The target was the ribonuclease VapC from a Spirochaetota bacterium: MAMKRGDIVFLDTNILLAATDAGRSVHHVAVGVFQDLPGEGVHLAVSGQVLREYLVVATRPVKNNGLGLALRDAIENIIEFRSRTIFLEENLDTSEGLVDLLSQTGTRGKRIHDMNIAATMISHRIRILMTFNPGDFTGIPVIEVRVPGGD

The starting binder was a nanobody of 125 residues: QVQLVESGGGSVQAGGSLRLSCAASGKTSDIVSMGWFRQAPGKEREGVAALRRRSGSTYYADSVKGRFTVSLDNAKNTVYLQMNSLKPEDTALYYCAAVDWLPRNPLGPSRYDYWGQGTQVTVSA

The predicted pose of the binder on its target:
């Protein structure tokens, strides 16, 4: 469904990565999330987890599936992302919500990071997630998953 | 949608100084990074100095570090290049450039979308 004026959409880490990686086929779509949606009245949101995950992958060597950015440049990108987004804090409600989600889904290991994104959204009453990996968020009925450019 | 106009070029003796200005107009609120580039005859365009508009962080080519200073006047949407201790090797056509998204390398010319017409700097021995 199309985004509406006043909507708040939470951005998964891969949106930020694609927006700063010109070699990805979805690069221009990801840039459009930041450059076009605010003009349509849509608000973008991230959390500390998303920004931290961005820094990890952005500074990882290209041979290890990272972006190979110098730390200075990755930090400058974070400054720009923060200026363009609503920052959502993890709080006690997030932690309690995570436990509830894990009990419902049985999620284990590294996938718990994806559930923590969902828990953060739920604790802030944000229902729309934008990601290039919608399969990572199946089974969470209160979260509406959107793929940029996939309408 | 962004227009860039350089000024301040000219001729100077080695050891002298020049200050270049680049006034931006149009949709300037979207600019993320601005920079100065130069091209000598027969050579490829190269990055000289750049800055990130929001943070004010600056980048310099090794060949100009310590001699050149890039700065921004946000109120005037104008970026400056103060060039001190000029050498004949600094002779080139100097361009101002801007981009409205996150460049991987702020000194890399391929990432900039808006360019001025250039201002000539000539440094005589």

The site was mostly helical. It comprised the target's A19 and T20, residues from V31 to Q35, and a stretch from R72 to R84 rich in charged side chains, with a loop bearing L67 and L69 alongside. The nanobody met it chiefly through CDR2 and CDR3. Numbering is sequential along each chain and follows no antibody scheme. All structures and binding effects were model predictions, and experiments might show otherwise. Each variant was compared with its parent, the best design up to that point.

The first variant changed R to L at position 54 in CDR2, and predicted affinity fell sharply relative to the parent. The arginine had formed a salt bridge with the target's E80 and a hydrogen bond to S83, while resting against I79. Leucine lay against I79 and E80 but could make neither polar bond, a possible cost in this background.

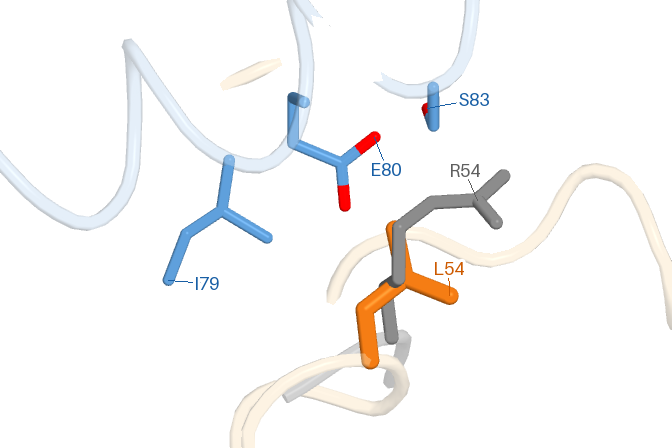
R to L at binder position 54, with the old side chain in gray, the new one in orange, and target I79, E80 and S83 in blue. Only one of the repeated predictions is pictured each time, with dashes for its possible hydrogen bonds; the text counts only contacts that most of the models share.

After mutation of S to V at position 57 in CDR2, computed affinity for the target was lower. The serine had hydrogen-bonded to the target's E76. Valine touched both R72 and E76, but nonpolar contact was apparently a poor substitute for a hydroxyl beside a carboxylate.

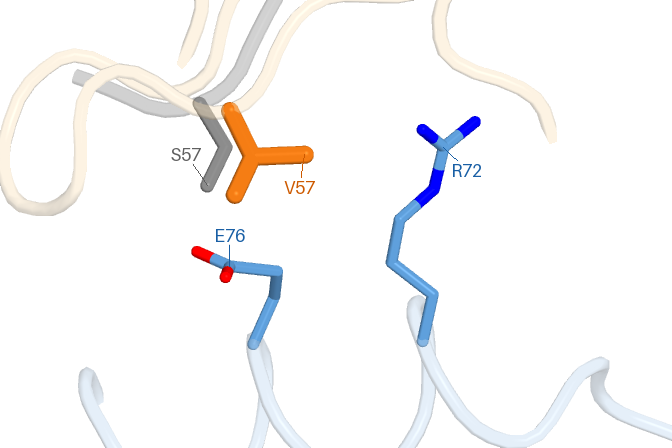
S to V at binder position 57, with target R72 and E76.

With S to R at position 57, modelled engagement with the target faded greatly. Arginine could in principle have paired with the target's E76, but no reliable binding pose emerged. Taken with the valine result, this suggested that the position suited a small polar residue.

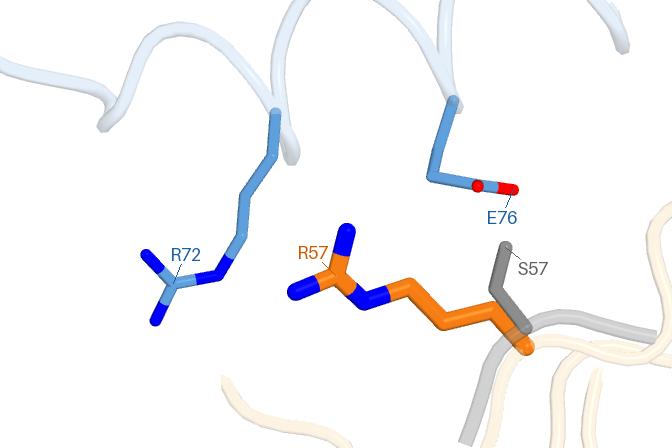
S to R at binder position 57, beside target R72 and E76.

Changing W to F at position 101 in CDR3 greatly decreased predicted affinity. The tryptophan had lain against the target's V31, F34, Q35 and R84 and hydrogen-bonded to the backbone of A19. The variant could not be placed with confidence, perhaps because phenylalanine has a smaller ring and no hydrogen-bond donor in its side chain.

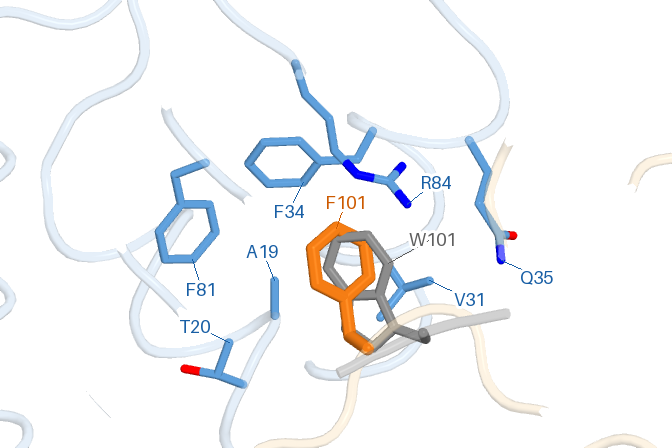
W to F at binder position 101, among target A19, T20, V31, F34, Q35, F81 and R84.

After mutation of P to G at position 106 in CDR3, expected affinity was higher. The proline had made no lasting contact, and glycine only grazed the target's D73. Elsewhere, the binder's S57 gained a hydrogen bond to target R72 and its W101 reached target F81, while its L102 left target T20. Removing the rigid proline may have let the loop settle differently. This variant became the parent.

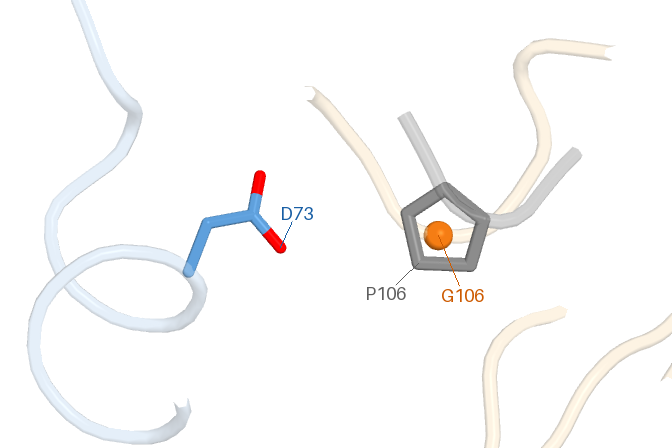
P to G at binder position 106, with target D73.

With Q in place of R at position 111 in CDR3, modelled engagement strengthened. The arginine had merely brushed the target's T20, and glutamine made no persistent contact, so the contacts did not explain the gain. The mutation was carried forward alongside G106.

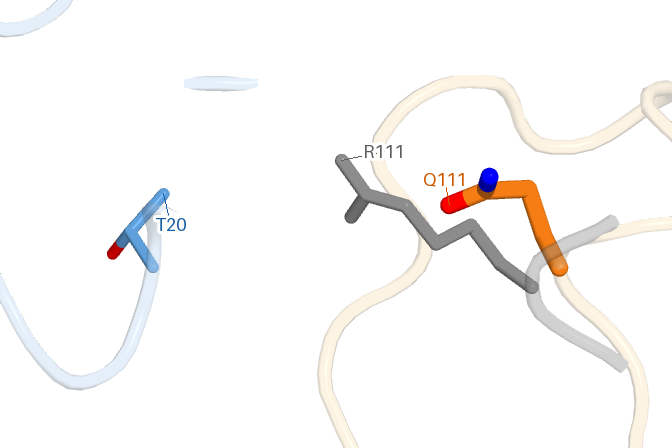
R to Q at binder position 111, with target T20.

Changing G to T at position 106 left predicted affinity about level with the parent's. Glycine had no stable contact in this parent, whereas threonine hydrogen-bonded to the target's D73. The binder's R52 and R104 gained salt bridges to target D73 and D21, respectively, but its R54 came near the like charge of target R84. The extra polar bonds brought no net benefit, and glycine was retained.

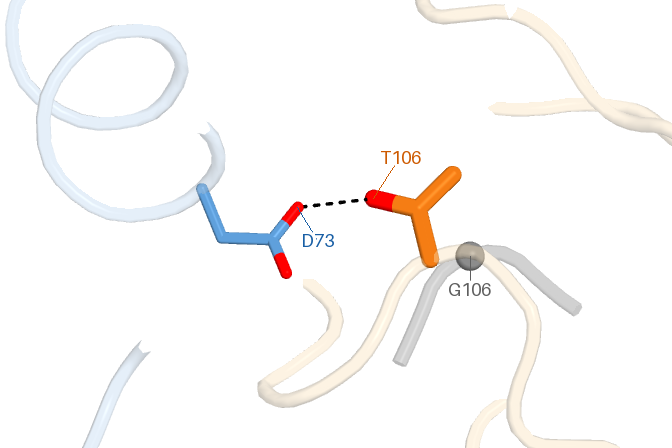
G to T at binder position 106, with target D73.

After mutation of R to L at position 54, now in a parent carrying G106 and Q111, computed affinity was higher. As before, leucine gave up the bonds to the target's E80 and S83 and lay against I79 and E80. The same local exchange had been strongly unfavorable in the starting design, so these contacts could not explain the reversal. The altered CDR3 may have changed how the binder sat, letting nonpolar contact with I79 count for more. L54 was carried forward.

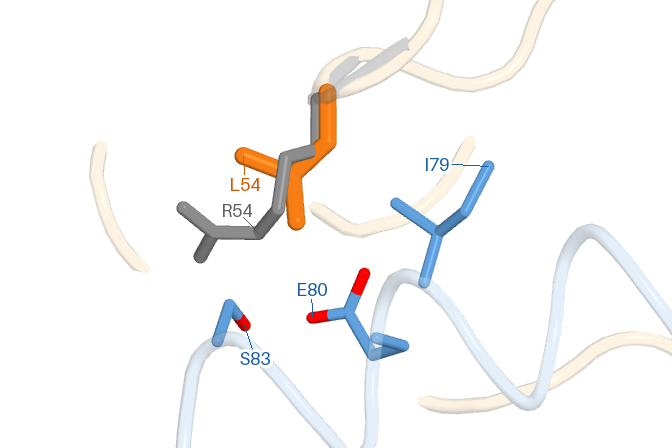
R to L at binder position 54, with target I79, E80 and S83.

With W to V at position 101, predicted engagement dropped steeply. Tryptophan had spanned the target's A19, V31, F34, Q35, F81 and R84, whereas valine reached only V31 and lost the hydrogen bond to the A19 backbone. New salt bridges from the binder's R52 and R104 to target D73 and D21 did not compensate. Both replacements at this position pointed to a need for the full indole ring.

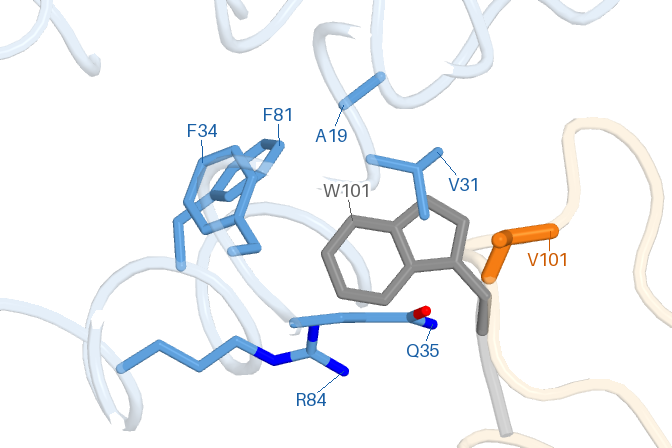
W to V at binder position 101, among target A19, V31, F34, Q35, F81 and R84.

Changing Y to S at position 59 in CDR2 decreased modelled affinity. Tyrosine had rested against the target's R72 and D73 and hydrogen-bonded to D73. Serine scarcely reached R72, although the binder's S57 drew closer to target E76. A hydroxyl seemed insufficient without the ring that supplied reach and contact surface.

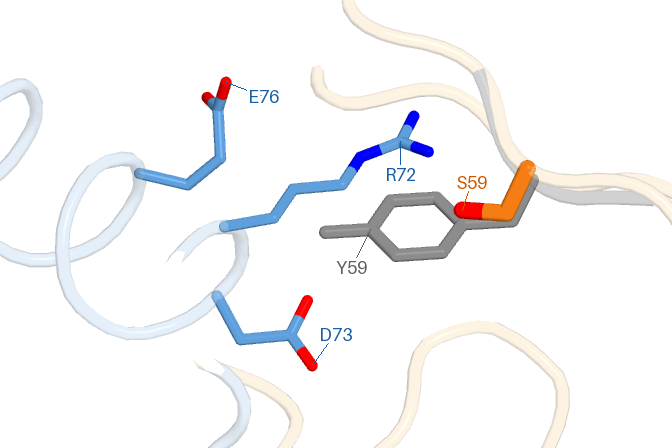
Y to S at binder position 59, with target R72, D73 and E76.

After mutation of S to D at position 55 in CDR2, expected affinity was far lower. The serine had hydrogen-bonded to the target's E76, and the variant yielded no dependable pose. Aspartate would have put a negative charge beside that glutamate, making repulsion a plausible cause.

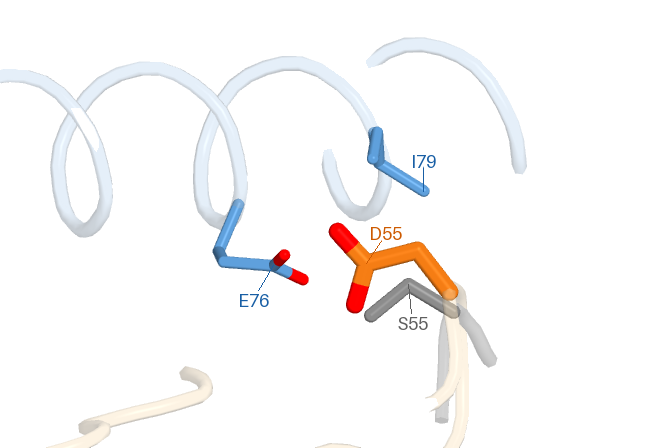
S to D at binder position 55, laid onto the parent's pose, with target E76 and I79.

With L to V at position 102 in CDR3, computed engagement weakened greatly. Leucine had contacted the target's N77, E80 and F81, and the shorter valine no longer reached F81. The binder's R104 gained a salt bridge to target D21 and contact with target L67, but these apparently could not replace the hydrophobic contact with the aromatic ring.

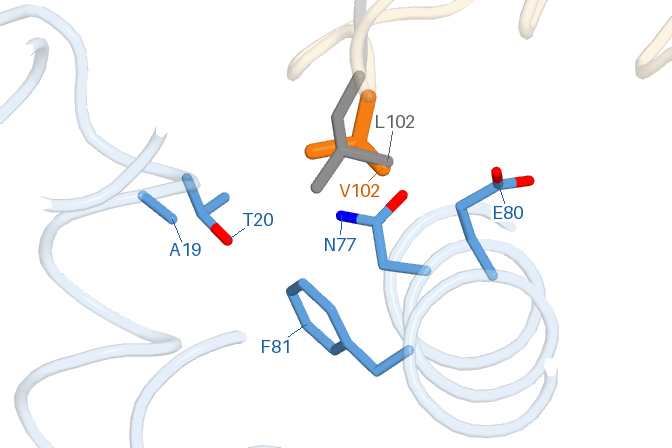
L to V at binder position 102, among target A19, T20, N77, E80 and F81.

Changing R to V at position 104 in CDR3 reduced predicted affinity. Valine preserved the arginine's contact with the target's L69 but lost its hydrogen bond to the backbone of L67. This target loop seemed to favor a long side chain offering both a hydrocarbon stem and a donor at its tip.

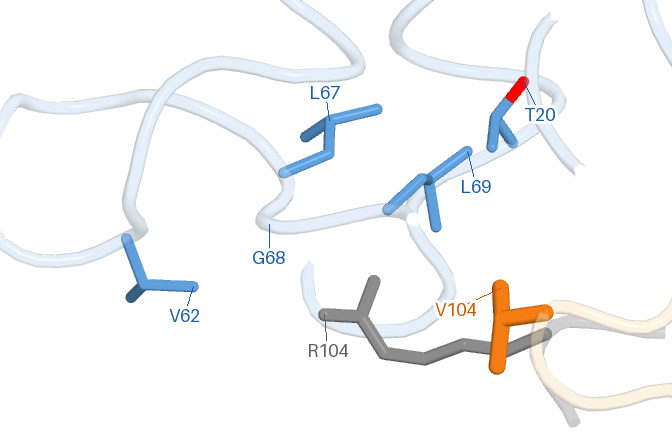
R to V at binder position 104, with target T20, V62, L67, G68 and L69.

After mutation of L to H at position 54, modelled affinity was much lower. Histidine touched the target's S83 in place of I79 and E80. The binder's S55 now met target I79, and its S57 lost the hydrogen bond to target R72. The rigid, polar ring appeared to fit poorly against I79, which both leucine and arginine had reached.

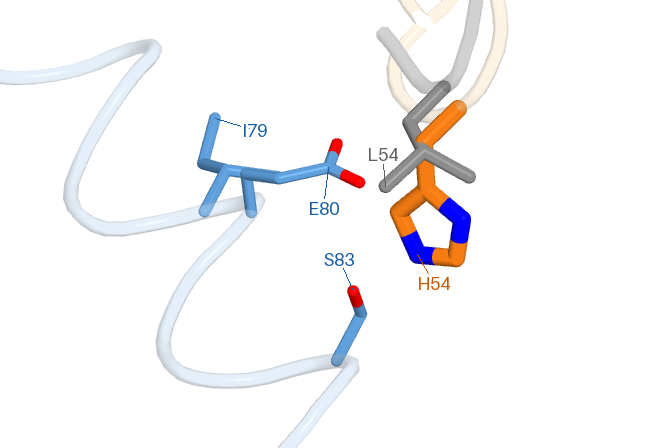
L to H at binder position 54, with target I79, E80 and S83.

With S to I at position 55, predicted engagement fell away sharply. Isoleucine contacted the target's E76 and I79 but could not keep the serine's hydrogen bond to E76, and the binder's S57 again lost its bond to target R72. Like aspartate, isoleucine removed a small donor from beside the glutamate, and its bulk may also have displaced the loop.

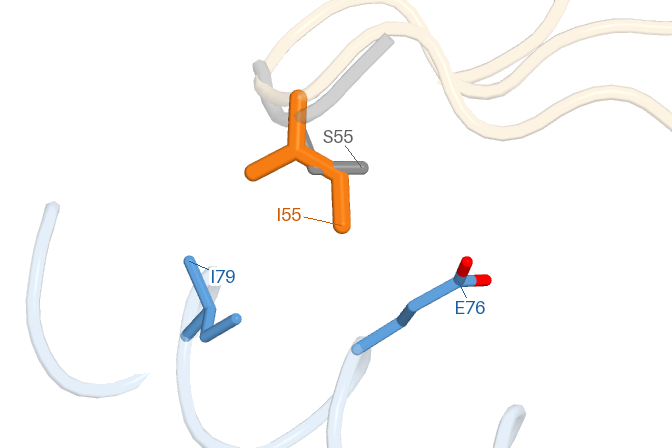
S to I at binder position 55, with target E76 and I79.

Changing R to K at position 52 in CDR2 decreased computed affinity. Lysine kept the charge and the contact with the target's E76 but lacked the arginine's hydrogen bond to N77. The binder's S55 gained contact with target I79, while its S57 lost the bond to target R72 and its W101 lost some contact with target A19. The reach and shape of the guanidinium group probably mattered beyond its charge.

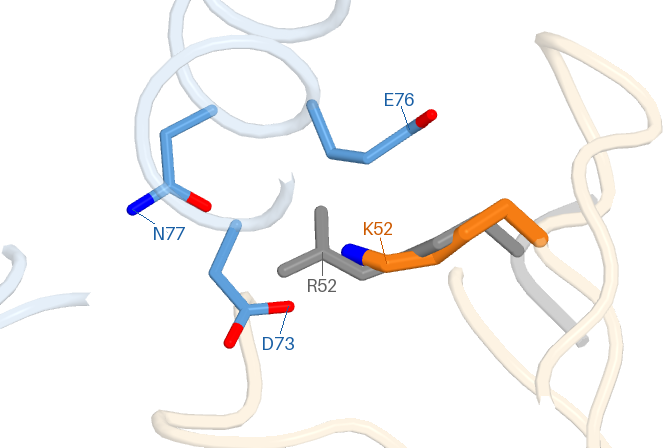
R to K at binder position 52, with target D73, E76 and N77.

The best design combined P to G at position 106, R to Q at position 111 and R to L at position 54. It had a confidently modelled interface and was predicted to bind far better than the starting nanobody: QVQLVESGGGSVQAGGSLRLSCAASGKTSDIVSMGWFRQAPGKEREGVAALRRLSGSTYYADSVKGRFTVSLDNAKNTVYLQMNSLKPEDTALYYCAAVDWLPRNGLGPSQYDYWGQGTQVTVSA

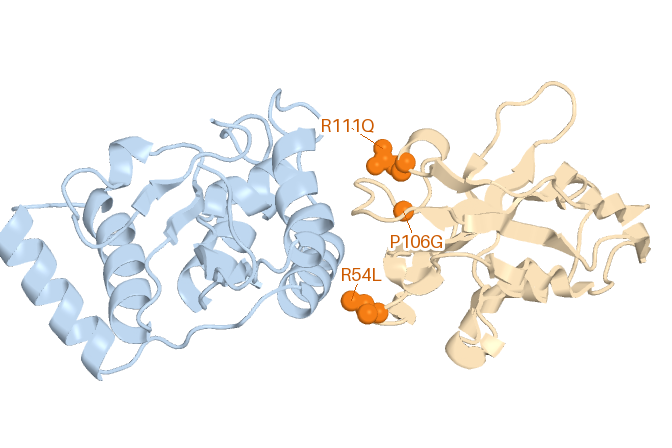
The whole final complex, with the target in pale blue, the binder in pale orange, and side chains that differ from the start as orange spheres.

The predictions favored a binder that covered the target's hydrophobic residues with large CDR3 side chains: tryptophan at position 101 against V31, F34 and F81, with a hydrogen bond to the A19 backbone, and leucine at position 102 to reach F81. Along the target's charged helix they favored precise polar partners from CDR2, namely small hydroxyls at positions 55 and 57 for E76, tyrosine at 59 for R72 and D73, and arginine at 52 for N77. Arginine at binder position 104 suited the target's L67 and L69.

At the margins, the models preferred glycine or threonine to proline at binder position 106, and glutamine to arginine at 111. Leucine at 54 was favored only once G106 and Q111 were present. The predictions argued against shrinking binder residues 59, 101 or 102, placing bulk or charge at 55 or 57, using histidine at 54, or counting on extra salt bridges to make up for lost hydrophobic contact.